The target is a Knr4/Smi1-like domain-containing protein from Campylobacterales.

Target sequence: MKWILKKTNIGENEFEEIENKLDVNFPSSFKKVVIENNGASPEKMLFDTKNTKERVAEYLLSFSKKDKDNILDVYSYIKNRFNNKLIPIMKDPFGNYICFDFSKKDEQELYFWNHENDSIEYIAKTFSQFLDSLYE

Starting minibinder sequence: MSELADEYLKKEEEKYVKKLARILIKEIAKLKENGLENFPVDEFIEGFVEYQREFGPAPHLRYEDFLKYIKEEDPELWEKVKKKR

Backbone model:
Amino acid sequence: MKWILKKTNIGENEFEEIENKLDVNFPSSFKKVVIENNGASPEKMLFDTKNTKERVAEYLLSFSKKDKDNILDVYSYIKNRFNNKLIPIMKDPFGNYICFDFSKKDEQELYFWNHENDSIEYIAKTFSQFLDSLYE
Amino acid sequence: MSELADEYLKKEEEKYVKKLARILIKEIAKLKENGLENFPVDEFIEGFVEYQREFGPAPHLRYEDFLKYIKEEDPELWEKVKKKR
Repeated sequence: MKWILKKTNIGENEFEEIENKLDVNFPSSFKKVVIENNGASPEKMLFDTKNTKERVAEYLLSFSKKDKDNILDVYSYIKNRFNNKLIPIMKDPFGNYICFDFSKKDEQELYFWNHENDSIEYIAKTFSQFLDSLYE
Repeated sequence: MSELADEYLKKEEEKYVKKLARILIKEIAKLKENGLENFPVDEFIEGFVEYQREFGPAPHLRYEDFLKYIKEEDPELWEKVKKKR
């Protein structure tokens, strides 16, 4: 997967600081992508869910507080909109988020959260499978 | 050296912005199909551009430059919005 237009560079220390603040451990495949491509956009942006075709994965939320649309600020704005421990990790162009669900200890499935009606829709079992599903 | 890096970033931003234009055109068409004919399309496009500049990975995006991509993808939409400027 090619990533474009990355934001502030981060390292493992910055990533782990965010994990501690959110009280989660992200999958290693996601950590690697973020460290190499913080805040970047995937070149292939489209994915389908059961109910909707051509949803958009626009960009990773940044793990740096220097960036305006960073993961900590976004989570603070939306955490009270849902009961599960959903951590937003990517945004679409219309105010919705792709989230990891950390409600289960050993499963980090991905869900789409729609900000207009708070609906939550399954995307994929793993981040790697999600990225493999992206198309032009 | 930094000039080459800046030129590379602008080329990557341009590719991304072209994709955003196609995505936005589809969204506008969907909104119109749902009965929003008095929808202020020019204001919607302008807000989208400002959002991408402020929060998205397109910090150099200008409204006039975005309209060039609209013209390429949907000339009829471009004709409607250019006259309001």

All structures and binding effects described here come from computation, not from measurement.

## Round 1: E54→T

E54→T appears to leave predicted binding unchanged, and the starting sequence remains the working design. The glutamate, on binder helix 2, lies against target K68 and forms a salt bridge with it, whereas threonine only grazes that lysine. The ion pair therefore seems dispensable.

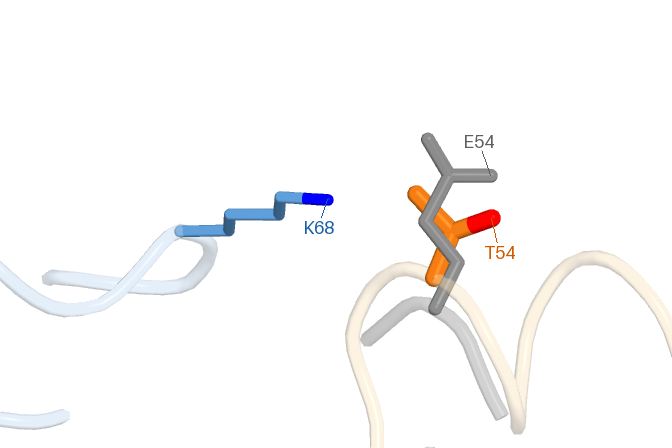
The E54→T edit beside target K68, with the old side chain in gray, the new one in orange and target residues in blue. In every panel, a dashed line is a polar contact in that particular model; the text counts only contacts that most of the models share.

## Round 2: Q52→D

I would call Q52→D neutral for predicted binding, and it is not kept. On helix 2, a hydrogen bond to target E58 gives way to a close pairing of negative charges. New contacts elsewhere, including binder L20 against E58, may offset the expected penalty.

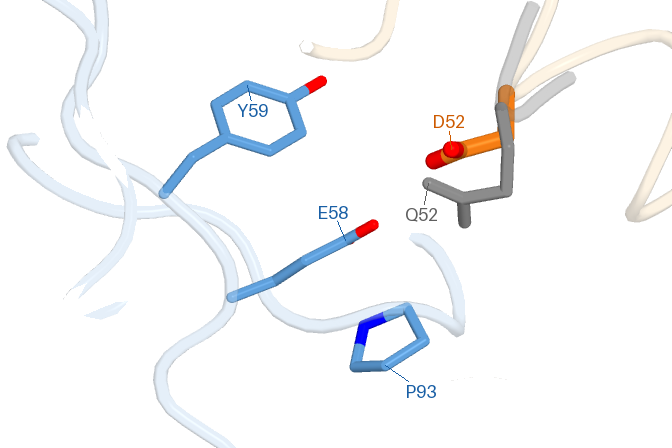
Q52→D with target E58, Y59 and P93.

## Round 3: F44→Y

The binder carrying F44→Y is predicted to outperform the working design and replaces it. This helix 2 phenylalanine has no persistent target contact, and tyrosine merely brushes target F94. The benefit may be indirect: on helix 1, Y8 gains a hydrogen bond to target E43 and Y16 reaches target V56, although K19 loses contacts.

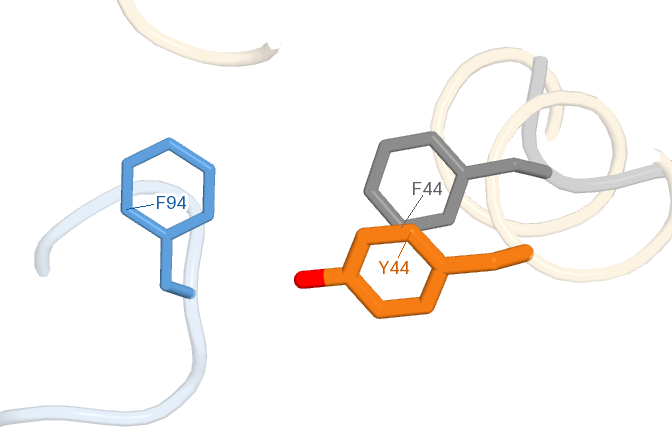
F44→Y with target F94.

## Round 4: Y16→H and Q52→E

Judged against the working design, Y16→H with Q52→E confers improved binding in the model, and both are carried forward. The binder shifts on the target. Histidine preserves the tyrosine's packing against target M45 and E58 and its hydrogen bond to E58, while exchanging target V56 for L5. Binder E52 replaces the glutamine's hydrogen bond to E58 with a like-charge approach. This round alone cannot apportion the credit.

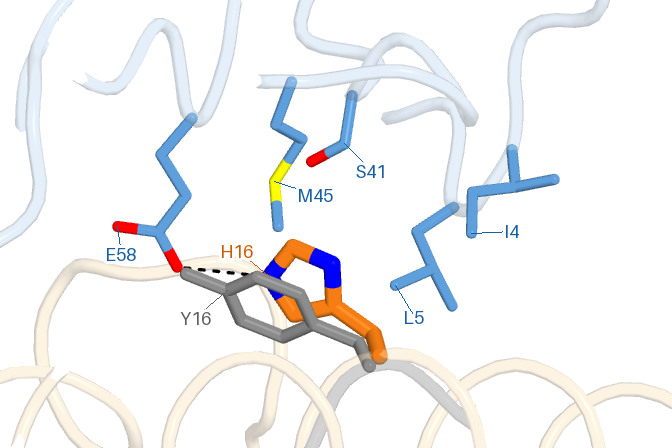
Y16→H with target I4, L5, S41, M45 and E58, the old binder superimposed on the new pose.

## Round 5: E13→N

Following E13→N, the binder is expected to bind less tightly, so the edit is dropped. Either side chain at this helix 1 position only skims target L5. Binder P57 loses contact with target E58, but the local contacts offer no clear explanation.

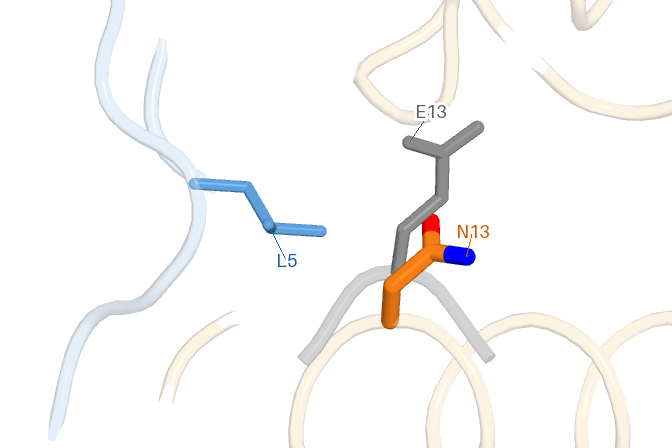
E13→N with target L5.

## Round 6: L20→A

L20→A appears to impair predicted binding and is discarded. From helix 1, leucine rests against target E58 and P93, and alanine is too short to maintain either contact. Binder H16 also loses target L5, suggesting that the leucine both fills space and helps seat its helix.

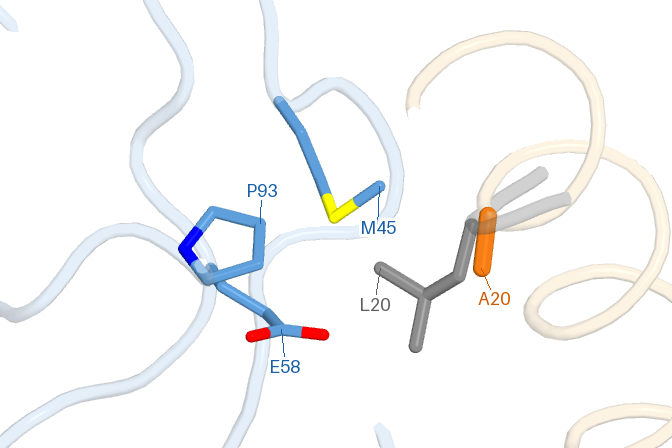
L20→A with target M45, E58 and P93.

## Round 7: E12→R

I would rate E12→R as neutral in the model, and the working design stands. The helix 1 glutamate packs against target I4, while arginine makes only glancing contact with target L5. Neither that packing nor the negative charge seems essential.

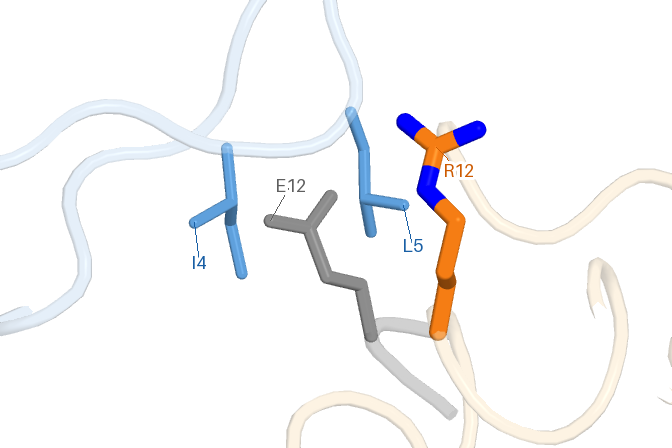
E12→R with target I4 and L5.

## Round 8: E52→V and F55→S

With E52→V and F55→S, the binder is predicted to underperform the working design, and neither edit is retained. Valine removes the like-charge pairing with target E58 but makes no lasting contact. Serine touches target Y59 instead of covering K68 and D69 as phenylalanine does, and binder E54 loses its salt bridge. The missing aromatic surface is a plausible cause, though the edits are not separated.

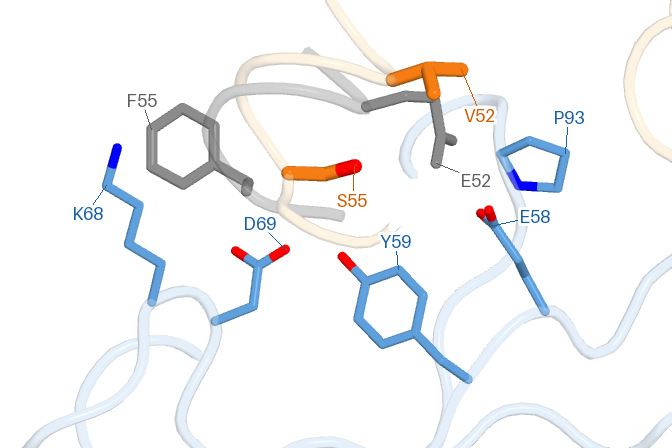
F55→S and E52→V with target E58, Y59, K68, D69 and P93.

## Round 9: E54→R

Relative to the working design, E54→R confers no change in computed binding and is set aside. Arginine gives up the salt bridge and scarcely meets target K68. As with threonine, losing this pair costs nothing evident, even with the charge reversed.

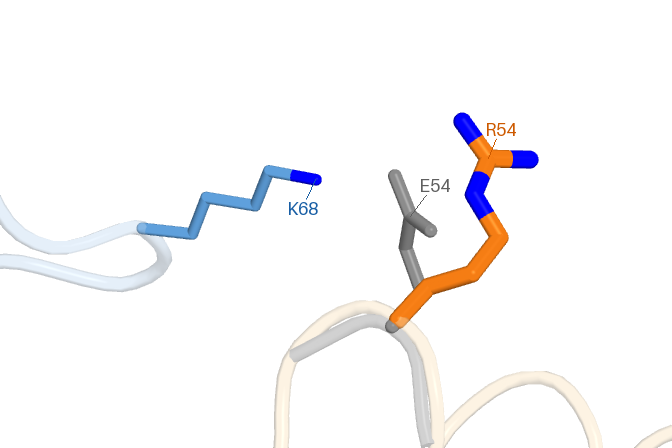
E54→R with target K68.

## Round 10: E52→D

After E52→D, the binder is expected to hold the target less tightly, so glutamate stays. Both acids sit near target E58, and the contacts do not account for the difference. Aspartate is less favorable in helices, but it matched glutamine in round 2, so any such cost would depend on context.

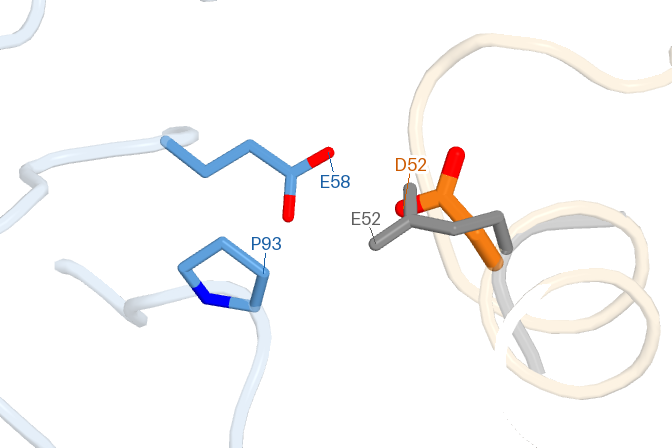
E52→D with target E58 and P93.

## Round 11: I23→P

I23→P appears to improve predicted binding and enters the working design. Isoleucine, on helix 1, contacts target V56 and F94; proline keeps only V56. Binder L24 now meets F94 as F48 leaves it, L20 moves from target P93 to M45, and Y51 packs against target D69. Proline lacks a backbone amide hydrogen and usually disturbs helices, but here its constraint may seat the neighboring side chains more favorably.

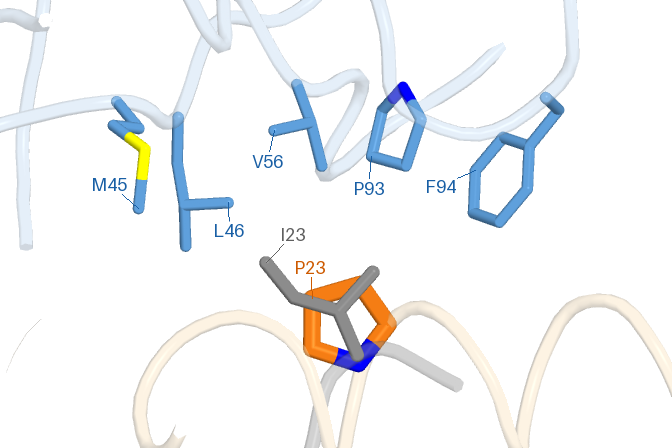
I23→P with target M45, L46, V56, P93 and F94.

## Round 12: E13→F

I would count E13→F as a loss for predicted binding, and it is not adopted. Despite its size, phenylalanine touches target L5 as lightly as glutamate does, and binder Y51 loses its packing on target D69. Both replacements at position 13 remove a negative charge, which may matter in a way the contacts do not reveal.

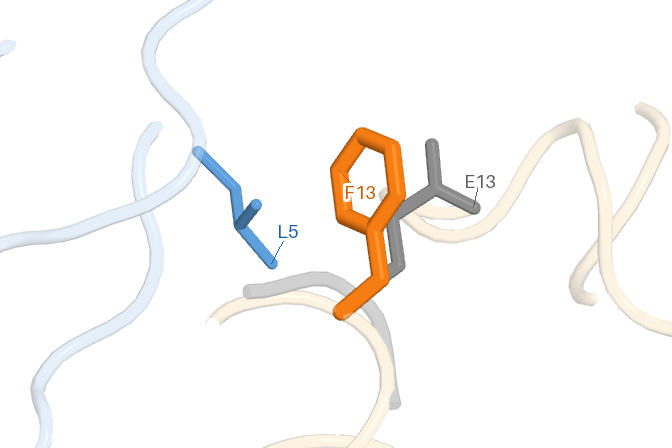
E13→F with target L5.

## Round 13: L24→M

The L24→M variant matches the working design in modelled binding, and leucine is retained. Both helix 1 side chains lie against target F94, which seems to accept either hydrophobic partner. A new salt bridge between binder K19 and target E136 brings no net gain.

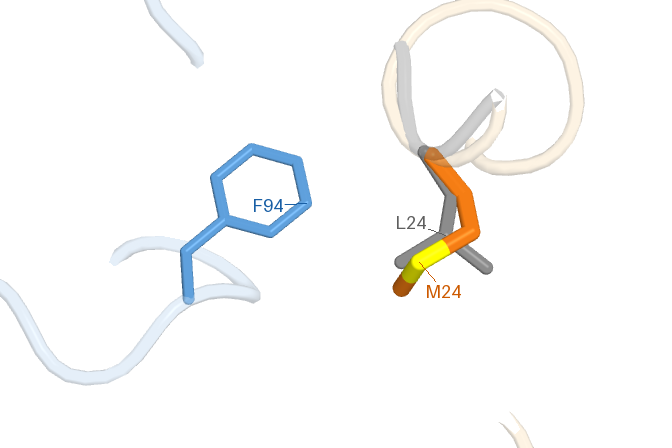
L24→M with target F94.

## Round 14: L20→K

Compared with the working design, L20→K confers greatly diminished binding in the prediction and is rejected. Lysine keeps the leucine's contacts with target M45 and E58 and adds a salt bridge to E58. However, binder H16 loses its hydrogen bond to E58 and its contact with target L5. The lysine may compete for the carboxylate, and a charge is probably costly to bury here.

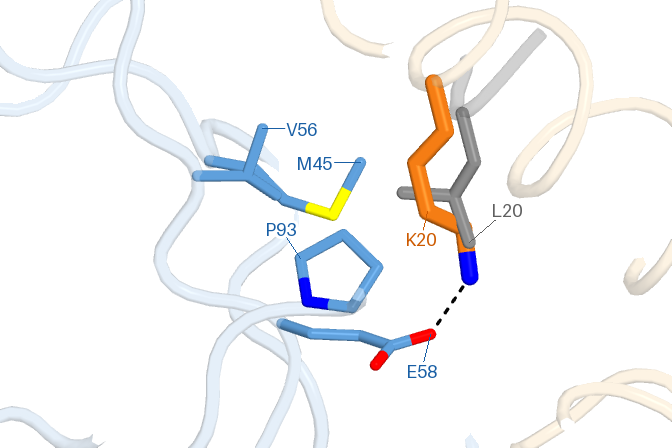
L20→K with target M45, V56, E58 and P93.

## Round 15: E12→W and E54→I

Following E12→W and E54→I, the binder is expected to bind far less tightly, and both are dropped. Tryptophan contacts target I4 and S41 instead of I4 and L5, while isoleucine loses hold of target K68. Binder L20 also parts from target M45 and E58. Since position 54 tolerates other edits, the bulky ring may be displacing helix 1, but neither edit is tested alone.

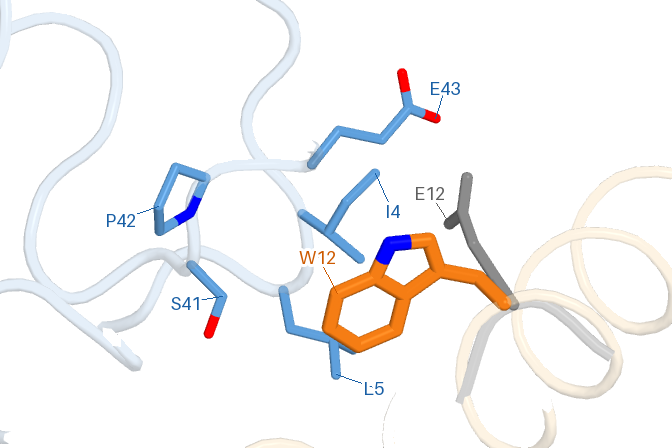
E12→W with target I4, L5, S41, P42 and E43, the old binder superimposed on the new pose.

## Round 16: E12→K

E12→K appears to have no effect on computed binding and is not carried forward. Lysine reduces the packing against target I4 and L5 to a light touch. Together with arginine, it suggests that this position accepts long, flexible side chains of either charge.

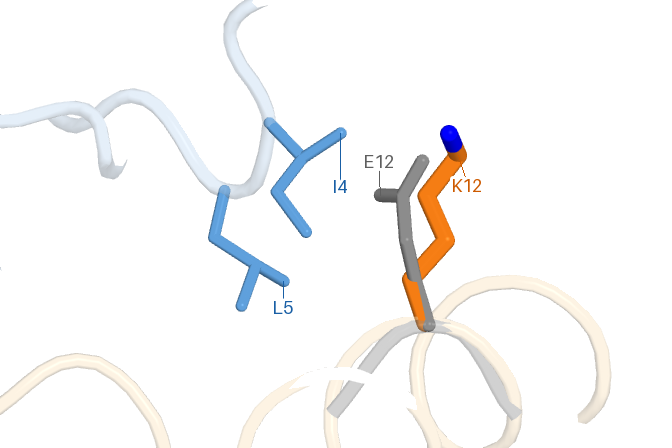
E12→K with target I4 and L5.

## Round 17: P23→T

I would call P23→T a large loss for predicted binding, so proline stays. Threonine touches both target V56 and F94, as isoleucine does. The gains of round 11 partly reverse: binder L20 returns from target M45 to P93, and Y51 stops packing on target D69. Proline's advantage thus seems to lie in how it positions its neighbors.

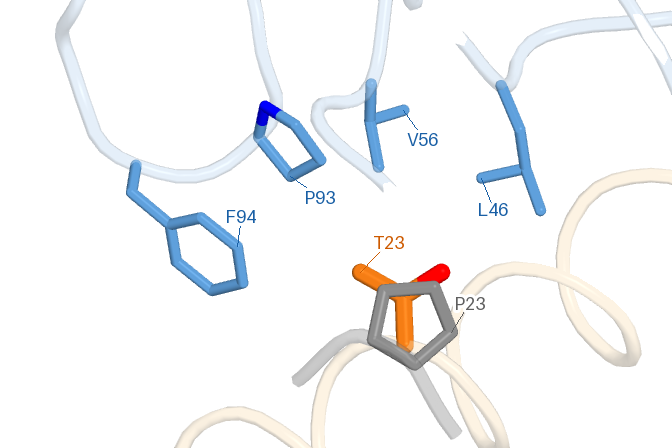
P23→T with target L46, V56, P93 and F94.

## Round 18: H16→Y

Carrying H16→Y, the binder is predicted to fall far short of the working design, which is left unchanged. Tyrosine contacts target I4 and S41 in place of L5, and its hydrogen bond goes to the backbone of target E58. Binder L20 loses E58 as well. This isolated reversal supports histidine in the present background, perhaps because the smaller ring lets both residues fit against E58.

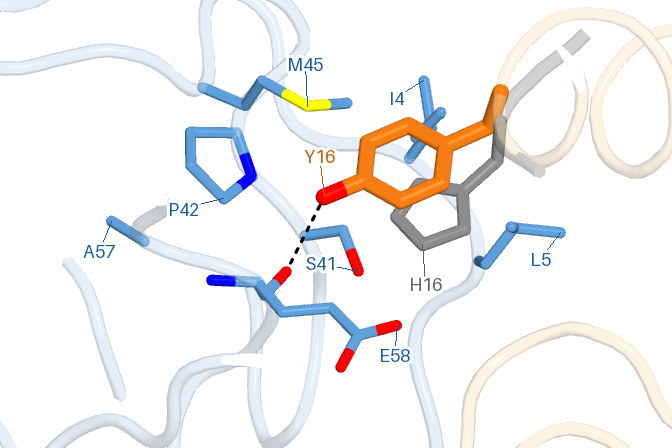
H16→Y with target I4, L5, S41, P42, M45, A57 and E58.

## The resulting design

The best design overall is that of round 11, which combines Y16→H, I23→P, F44→Y and Q52→E. It is predicted to bind far better than the starting sequence, with a confidently modelled interface.

Final sequence: MSELADEYLKKEEEKHVKKLARPLIKEIAKLKENGLENFPVDEYIEGFVEYEREFGPAPHLRYEDFLKYIKEEDPELWEKVKKKR

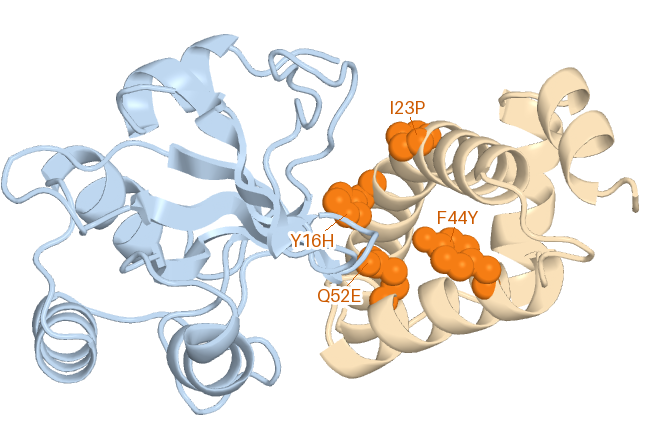
The final complex, with the target in pale blue, the binder in pale orange and side chains that differ from the start as orange spheres.

The predictions favor a closely fitted helix 1 over target L5, M45, V56, E58 and F94. Binder position 16 is best served by histidine, hydrogen bonded to E58, and position 20 by an uncharged side chain with leucine's reach. Proline is preferred at 23, and either leucine or methionine at 24 covers F94. On helix 2, the models favor tyrosine at 44 and glutamate over aspartate at 52. The aromatic residues F48, Y51 and F55 cover target P93, K91, D69 and K68, though none is tested alone.

Binder positions 12 and 54 tolerate charge reversal, and added salt bridges are no guarantee of better predicted binding. The models argue against shortening or charging L20, returning to tyrosine at 16, placing threonine at 23 and replacing E13 with asparagine or phenylalanine. More tentatively, because each comes from a paired edit, they discourage tryptophan at 12 and removal of the ring at 55.